Interviewer: The target is a phytochrome sensor protein from Pseudomonadota, possibly a single domain of it: MTDEAIQVADFLKAHPDFLIKNPGILAFIKLPEQSTGNVASLHERQVQTMREKVKSLEHRVVEMTHAAVENQAIIDNLQSITRTLLTVKNSADLPTVLVDAIKKKFVVPMVRLQLWSEDNSAASNSDKTLIDGMKSLYCGFSENAPTLSVFQGEEVAPRSVVLIPLRIGASPVTFGCLGFGSPDKDRFSPTLETDFLNTLAETACAALSRLQNTQS

The starting minibinder is: GPTAEELIEQFREALEGGNISAISVEQPKELLRLLREADEETKQEAIDVLEEVYERMKRMGFRRR

Computed backbone of the complex, before any changes:
Amino acid sequence: MTDEAIQVADFLKAHPDFLIKNPGILAFIKLPEQSTGNVASLHERQVQTMREKVKSLEHRVVEMTHAAVENQAIIDNLQSITRTLLTVKNSADLPTVLVDAIKKKFVVPMVRLQLWSEDNSAASNSDKTLIDGMKSLYCGFSENAPTLSVFQGEEVAPRSVVLIPLRIGASPVTFGCLGFGSPDKDRFSPTLETDFLNTLAETACAALSRLQNTQS
Amino acid sequence: GPTAEELIEQFREALEGGNISAISVEQPKELLRLLREADEETKQEAIDVLEEVYERMKRMGFRRR
């Protein structure tokens, strides 16, 4: 053996995965057919591993494509709700139009709206203070929610909820609360990504702020 | 068009910035096409990032259970 051959052998012993990680080198290596199964088995396992990776990539792409189609449908529904709200001529109709649109487009079992200015509001001053203290929407289990006053009167207690503090712009004071509720604990679980909920919350705040600006 | 590495980075930026909802139907398909010629390391990076993106997309707030 030459000194170069010894160095190559020592390198390969020190890096047992080198040939696996460098498959282009394997194309130039000729192996005897009477080799023990280890080397032929390595080549077969490399081919099988690559085939499995390609199949896994294809499966992931199909899954993501389906998820992206579903996300586009949600975006389309948010845009439809926005267009509907923009066409409302009498701002007094906005609460009903918004609640009905959310229920129908997103199949939400319980959608409730409390506006602090309404005489029949069930919210106590302590409930309003709790909503005022929210920095962002709440999405999670009902038992951990700041308050459930928005859902008073529902036949079934929600097990998971979204609570949206309604504000004009950056105001620290809310003018109401919009609530989504479900008897299914997993519908509004605390692990949900809230991208679409935040967009809907912003749209709802903007639309309902028209009620706060009217003097008629 | 974009390289495989550029698309992987776009997906990572979406993960970091919370902009998962902006991922189009076409981006994963284009990545798969580009990966057929990519090396093993790039394929593995793509698998890892696509799995994480998919798991977060499944958790979007209006999906029915």
């Amino acid at each position: 053996m030459t000194d170069e051959a010894i160095q190559v052998a020592d390198f390969l012993k020190a890096h047992p995965d080198f040939l696996i990680k460098n498959p282009g080198i394997l194309a130039f290596i000729k192996l005897p057919e009477q080799s023990t199964g280890n080397v032929a088995s390595l080549h077969e396992r490399q081919v099988q591993t690559m085939r499995e990776k390609v199949k896994s990539l294809e499966h992931r792409v199909v899954e993501m494509t389906h998820a992206a189609v579903e996300n586009q449908a949600i975006i389309d529904n948010l845009q439809s709700i926005t267009r509907t709200l923009l066409t409302v001529k009498n701002s007094a109709d906005l609460p009903t139009v918004l609640v009905d649109a959310i229920k129908k487009k997103f199949v939400v079992p319980m959608v409730r709206l409390q506006l602090w200015s309404e005489d029949n509001s069930a919210a106590s001053n302590s409930d309003k203070t709790l909503i005022d203290g929210m920095k962002s929407l709440y999405c999670g289990f009902s038992e951990n929610a700041p308050t459930l006053s928005v859902f008073q009167g529902e036949e079934v207690a929600p097990r998971s909820v979204v609570l949206i503090p309604l504000r004009i712009g950056a105001s620290p004071v809310t003018f109401g609360c919009l609530g989504f509720g479900s008897p299914d604990k997993d519908r509004f679980s605390p692990t949900l990504e809230t991208d679409f909920l935040n967009t809907l919350a912003e749209t709802a705040c903007a639309a309902l702020s028209r009620l706060q600006n009217t003097q008629s | 068009g974009p390289t495989a590495e550029e698309l992987i980075e776009q997906f990572r930026e979406a993960l970091e910035g919370g902009n998962i909802s902006a991922i189009s139907v076409e981006q994963p398909k284009e990545l798969l096409r580009l990966l057929r010629e990519a090396d093993e390391e790039t394929k593995q990076e793509a698998i890892d990032v696509l799995e994480e993106v998919y798991e977060r997309m499944k958790r979007m707030g209006f999906r029915r259970r």

Designer: Every structure here is computed, and each effect on binding comes from a calculation rather than a measurement.

Interviewer: What happens with F11->K, L50->N, E51->D and F62->M in the binder?

Designer: A large predicted loss, with no reliable placement on the target. Originally, binder F62 nestles among target I74, F106, F180, F196, L197 and L200, L50 touches target M64, and E51 forms a salt bridge with target R60. F11 has no steady contact. Disturbed hydrophobic packing is plausible, but no mutation is isolated.

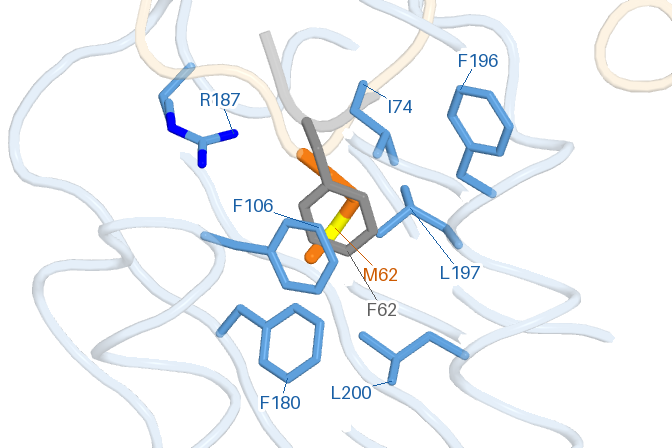
F62->M near target I74, F106 and F196, with the old side chain gray, the new orange and the target blue. Dashes in these pictures mark polar contacts in a single prediction; the discussion ignores those that don't recur across predictions.

Interviewer: And I47->V with F62->Q?

Designer: Predicted affinity is far lower, and the binding position is again uncertain. Valine shortens a side chain that lay against target K53 and L57, while glutamine offers a polar amide to the oily pocket around F62. Either could be costly.

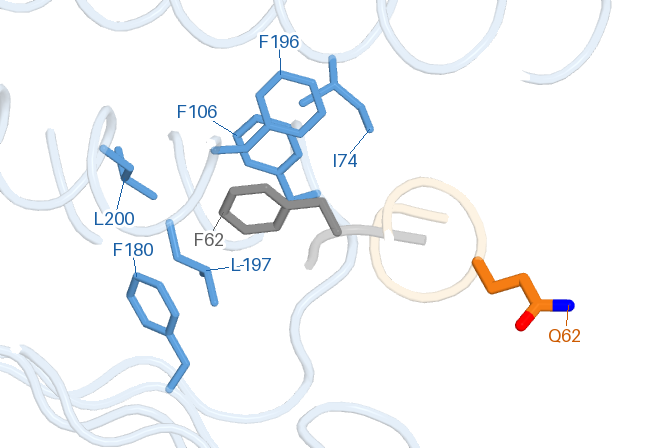
F62->Q, overlaid on the earlier pose, with target F106, F196 and L200.

Interviewer: What about S21->V, E40->A and R64->Y?

Designer: This scores below the starting design. V21 trades target D195 for I75 while keeping F196, and Y64 meets target R187 instead of V107. A40 gives up the salt bridge to target K53, and binder R59 loses a hydrogen bond to target T191. The new packing may not repay those polar losses.

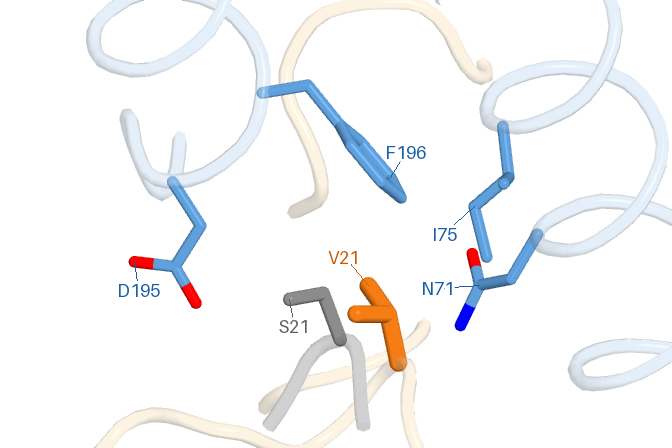
S21->V beside target I75, D195 and F196.

Interviewer: How do F11->L, L35->A and R59->Y fare?

Designer: Predicted binding is reduced. Position 11 still lacks a steady contact, and A35 no longer reaches target L57. Y59 keeps the backbone hydrogen bond with target E193 but loses arginine's salt bridge there and its bond to the T191 backbone. A neutral ring probably suits this acidic spot less well.

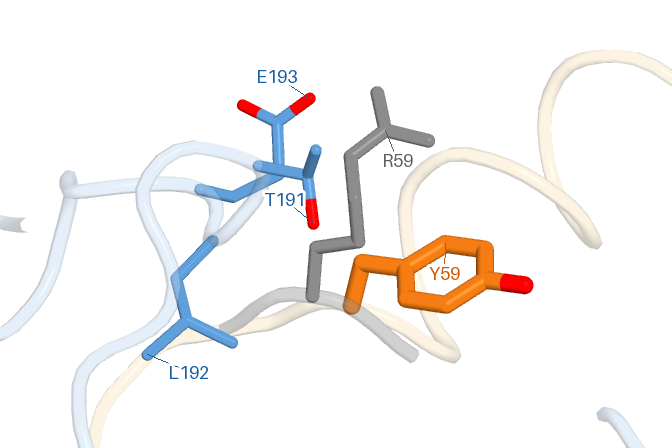
R59->Y with target T191, L192 and E193.

Interviewer: Take A22->Y and M60->L.

Designer: A predicted gain, so this becomes the working design. Y22 reaches target I75, where alanine had no lasting contact, and L60 keeps methionine's neighbours, target E193, D195 and F196. The added aromatic contact is a likely contributor, though leucine may also fit better.

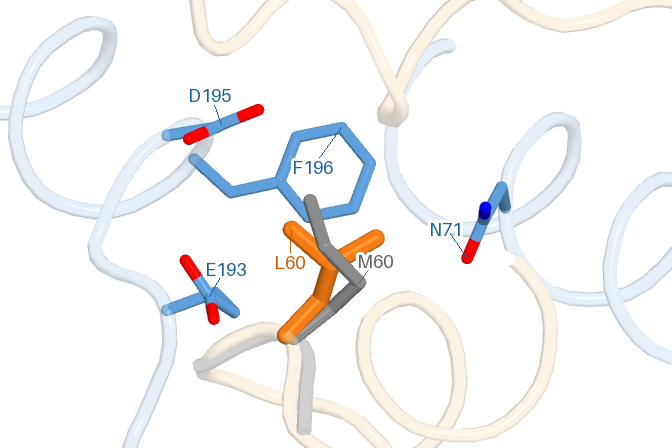
M60->L among target N71, E193, D195 and F196.

Interviewer: From there, P28->K, R56->Y and R64->D?

Designer: The variant scores far below the working design and has no dependable pose. Lysine puts a charge where proline met hydrophobic target V61 and M64, and tyrosine cannot replace R56's salt bridge to target E193. Binder R64 had no steady contact by this point, so the other changes are easier to suspect.

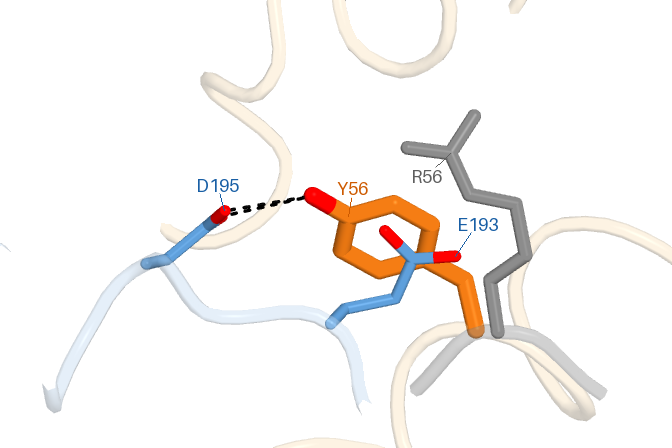
R56->Y near target E193 and D195.

Interviewer: What comes of I20->Y, M57->T and F62->W?

Designer: Predicted affinity falls sharply, leaving the complex poorly defined. Binder I20 had rested against target E193, and M57 against target A67 and A68. Threonine may be too short for that surface, and tryptophan, although hydrophobic, may be too bulky for the pocket.

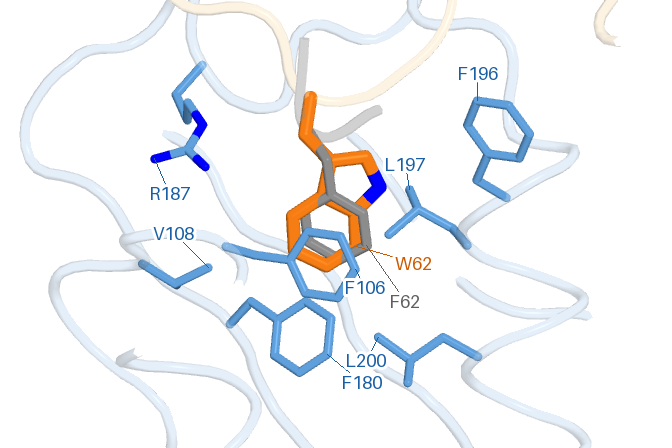
F62->W with target F106, F180, F196 and L200.

Interviewer: Suppose the mutations are L32->I, I47->F and L50->F.

Designer: They bring a large predicted loss. I32 still meets target L57, E58 and V61. F47 keeps target L57 but loses K53, and F50 exchanges target R60 for L57 and V61 while keeping M64. These contacts don't explain so large a drop, though crowding by the rings is possible.

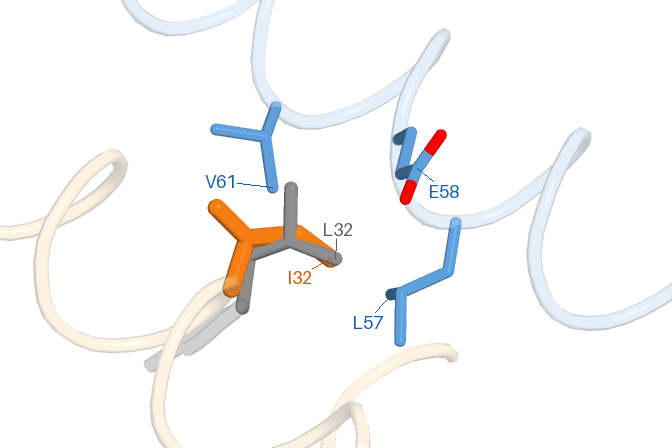
L32->I against target L57, E58 and V61.

Interviewer: And L32->A, R59->N and F62->T?

Designer: Predicted binding is greatly reduced. A32 retains only target V61, and N59 loses the salt bridge and hydrogen bonds at target E193 and T191. T62 leaves the pocket, merely grazing target R187 and L192, while binder R63 loses its hold on target E70 and N71. The binder's whole tail appears to loosen.

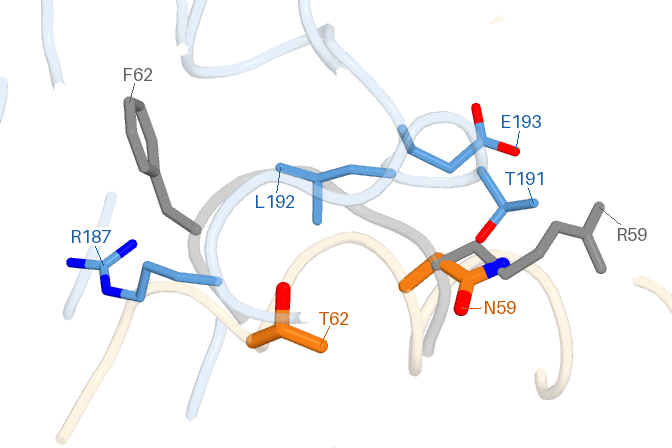
F62->T and R59->N near target R187, T191, L192 and E193, with the old binder overlaid on the new pose.

Interviewer: What do I23->M, L32->D and L35->E do?

Designer: Predicted affinity is much lower, and no trustworthy pose emerges. I23 only brushed target M64 and A68, but both leucines covered target L57, with L32 also against E58 and V61. Carboxylates probably fit badly on a hydrophobic patch with an acidic neighbour.

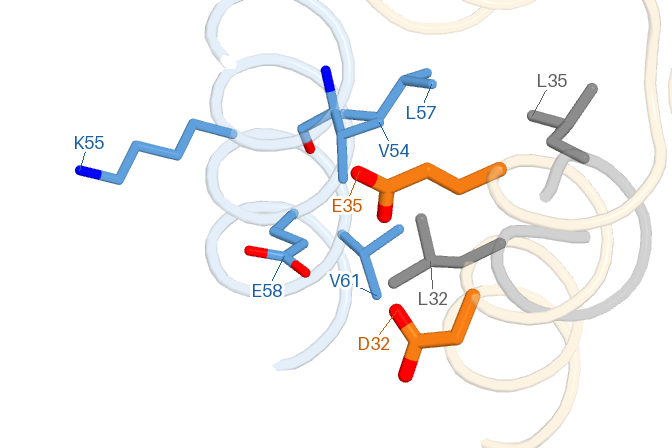
L35->E and L32->D, overlaid on the earlier pose, near target L57, E58 and V61.

Interviewer: How about G18->Q with I20->Q?

Designer: That scores below the working design. Position 18 still only skims target D195. Q20 gains a backbone hydrogen bond to D195 but gives up isoleucine's contact with target E193. Binder Y22 and L35 also lose target I75 and L57, respectively, which may outweigh the new bond.

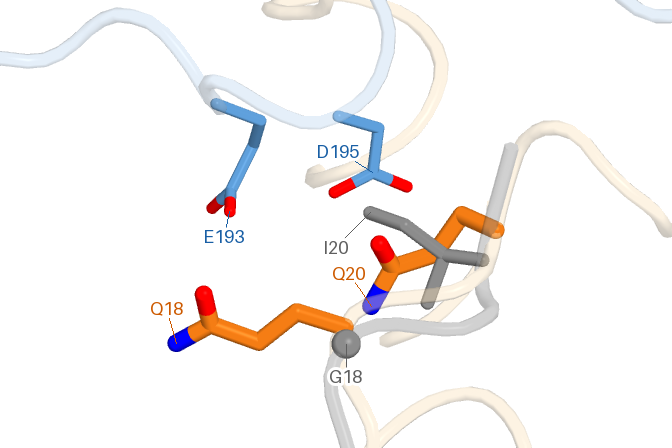
I20->Q and G18->Q beside target E193 and D195.

Interviewer: Consider L50->D and Y54->S.

Designer: The result is a predicted loss. D50 stays against target R60 and M64, placing a charge beside methionine. S54 hardly reaches the target, whereas tyrosine covered its E63, M64 and A67. Binder K58 gains a salt bridge to target E63, apparently too little compensation.

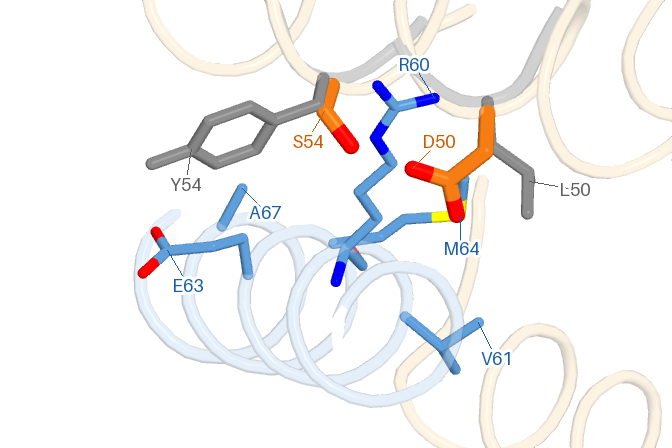
L50->D and Y54->S facing target R60, E63, M64 and A67.

Interviewer: What of K43->H, E51->F, R56->D and R65->Q?

Designer: Predicted affinity is lower. H43 keeps target L57, and position 65 remains without a steady partner. F51 still touches target R60 but cannot form a salt bridge. D56 turns an attraction to target E193 into a meeting of negative charges, a plausible source of the loss.

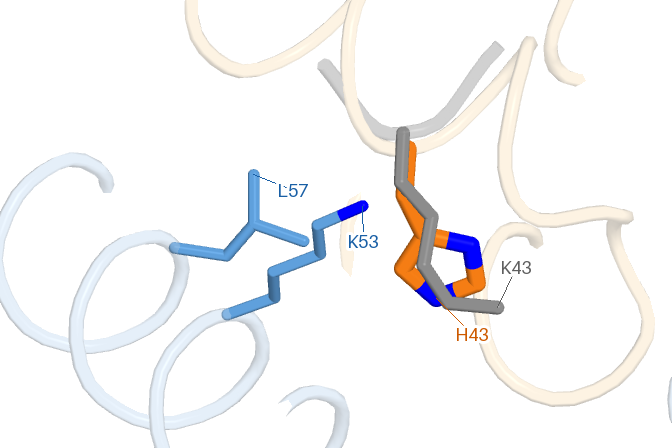
K43->H beside target K53 and L57.

Interviewer: And K29->Y, A46->W and L60->I?

Designer: Predicted binding is essentially unchanged, so the working design stays. Y29 only grazes target T65, as lysine did, and W46 finds no steady partner. I60 keeps target E193 and F196 but loses D195. Large rings seem to add little when they scarcely meet the target.

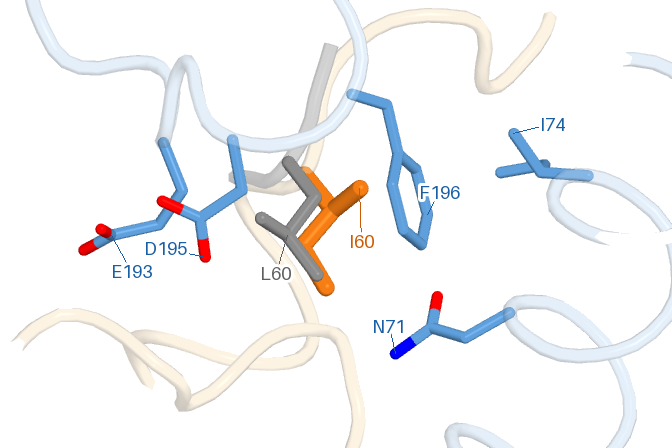
L60->I near target E193, D195 and F196.

Interviewer: What happens with S24->I, L60->Y, G61->M and F62->S?

Designer: A large predicted loss, with the binder's placement unresolved. S24 had only slight contact with target A68. The other mutations remake the loop where L60 meets target F196, G61 bonds to the target E193 backbone and F62 fills the pocket. Replacing glycine may restrict that loop, and serine offers little hydrophobic surface.

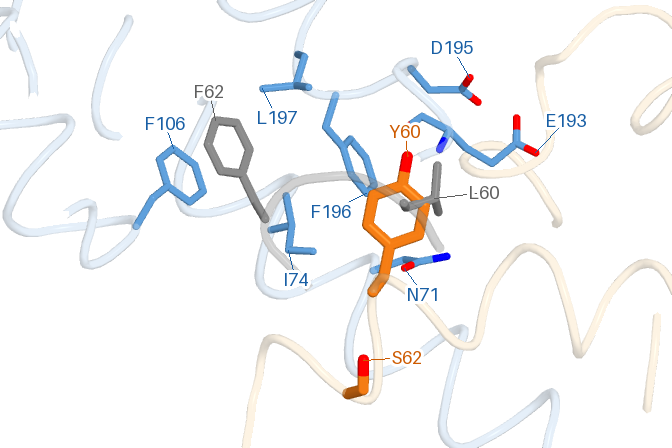
F62->S and L60->Y, overlaid on the earlier pose, with target F106, E193 and F196.

Interviewer: How do K29->Q, L32->K and Y54->N turn out?

Designer: Predicted binding is improved, and this is the new working design. Q29 hydrogen-bonds to target T65, which lysine only skimmed. N54 replaces the ring's broad contact with hydrogen bonds to target E63 and the backbone of R60 and M64. K32 keeps only target V61, and binder K58 forms a salt bridge with target E63. The amides may help by reaching polar partners, which the earlier S54 did not bond with.

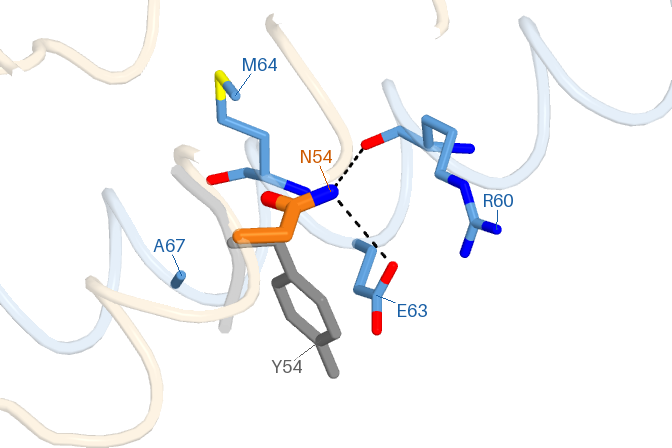
Y54->N with target R60, E63, M64 and A67.

Interviewer: What about K43->Y, E51->R and F62->P?

Designer: The variant scores about level with the working design and is not kept. Y43 gains target V54 and L57, where lysine just brushed K53. R51 swaps the salt bridge with target R60 for like charges, and P62 retains only target F106 and L197. Tyrosine's packing may offset these costs, or proline's rigidity may steady the loop. Either way, phenylalanine is not indispensable in this combination.

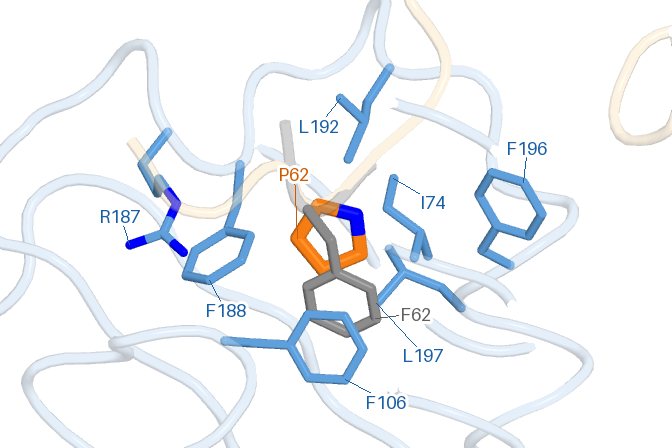
F62->P with target F106, F196 and L197.

Interviewer: And N19->K, S21->G, E51->K and N54->Y?

Designer: Predicted affinity is higher, and the mutations are carried forward. Binder K19, I20 and G21 now hydrogen-bond to target D195 through their backbones, where N19 had hardly reached and S21 had its own bond. Binder Y22 settles against target I75 and F196. The restored Y54 trades asparagine's hydrogen bonds for packing against target E63 and A67, and K51 loses the salt bridge to target R60, sitting near a like charge. I infer that the loop's better fit outweighs that cost.

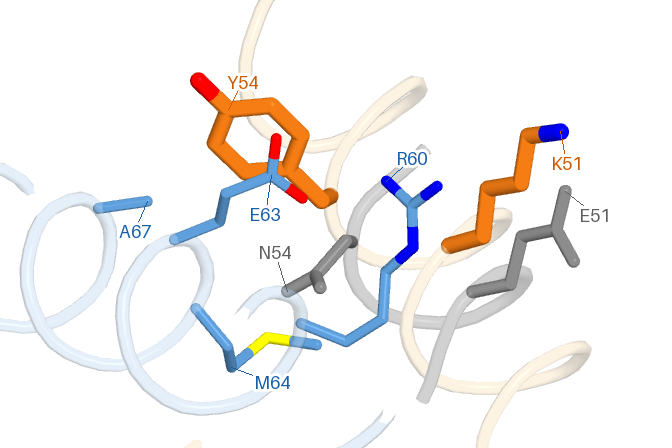
N54->Y and E51->K facing target R60, E63, M64 and A67.

Interviewer: Which design is best overall?

Designer: That last variant, which scores far above the start and has a confidently predicted interface. It carries N19->K, S21->G, A22->Y, K29->Q, L32->K, E51->K and M60->L: GPTAEELIEQFREALEGGKIGYISVEQPQELKRLLREADEETKQEAIDVLKEVYERMKRLGFRRR

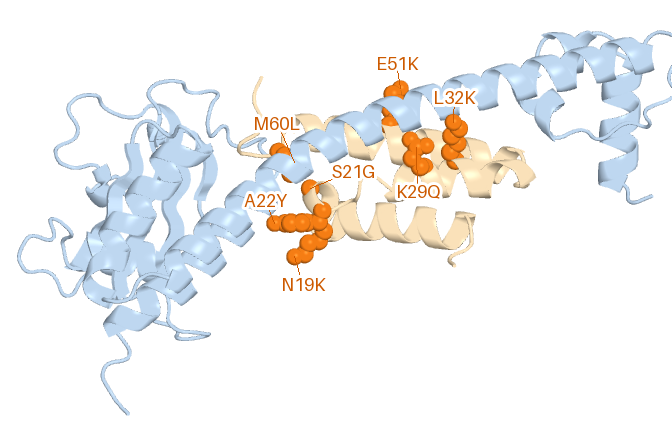
The final complex, with the target pale blue, the binder pale orange and side chains that differ from the start as orange spheres.

Interviewer: What does this target want from a binder?

Designer: The predictions favor a hydrophobic anchor at binder position 62, in the pocket around target F106, F196 and L197, although mutations always come in groups, so individual roles are inferred. Phenylalanine serves there, proline is tolerated in one combination, and every other replacement accompanies a large predicted loss. Around target E193 they favor arginines at binder 56 and 59, leucine or isoleucine at 60 and glycine at 61. Target D195 suits backbone hydrogen bonds from binder 19 to 21, with tyrosine at 22 covering target I75 and F196.

Along the target helix from K53 to A68, they favor aliphatic side chains at binder 35, 47 and 50, methionine at 57, glutamine at 29 and tyrosine or asparagine at 54. Binder E40 and R63 supply salt bridges to target K53 and E70, while the one from position 51 appears expendable. They argue against acids at binder 32, 35, 50 or 56, paired aromatic rings at 47 and 50, and small polar side chains at 62.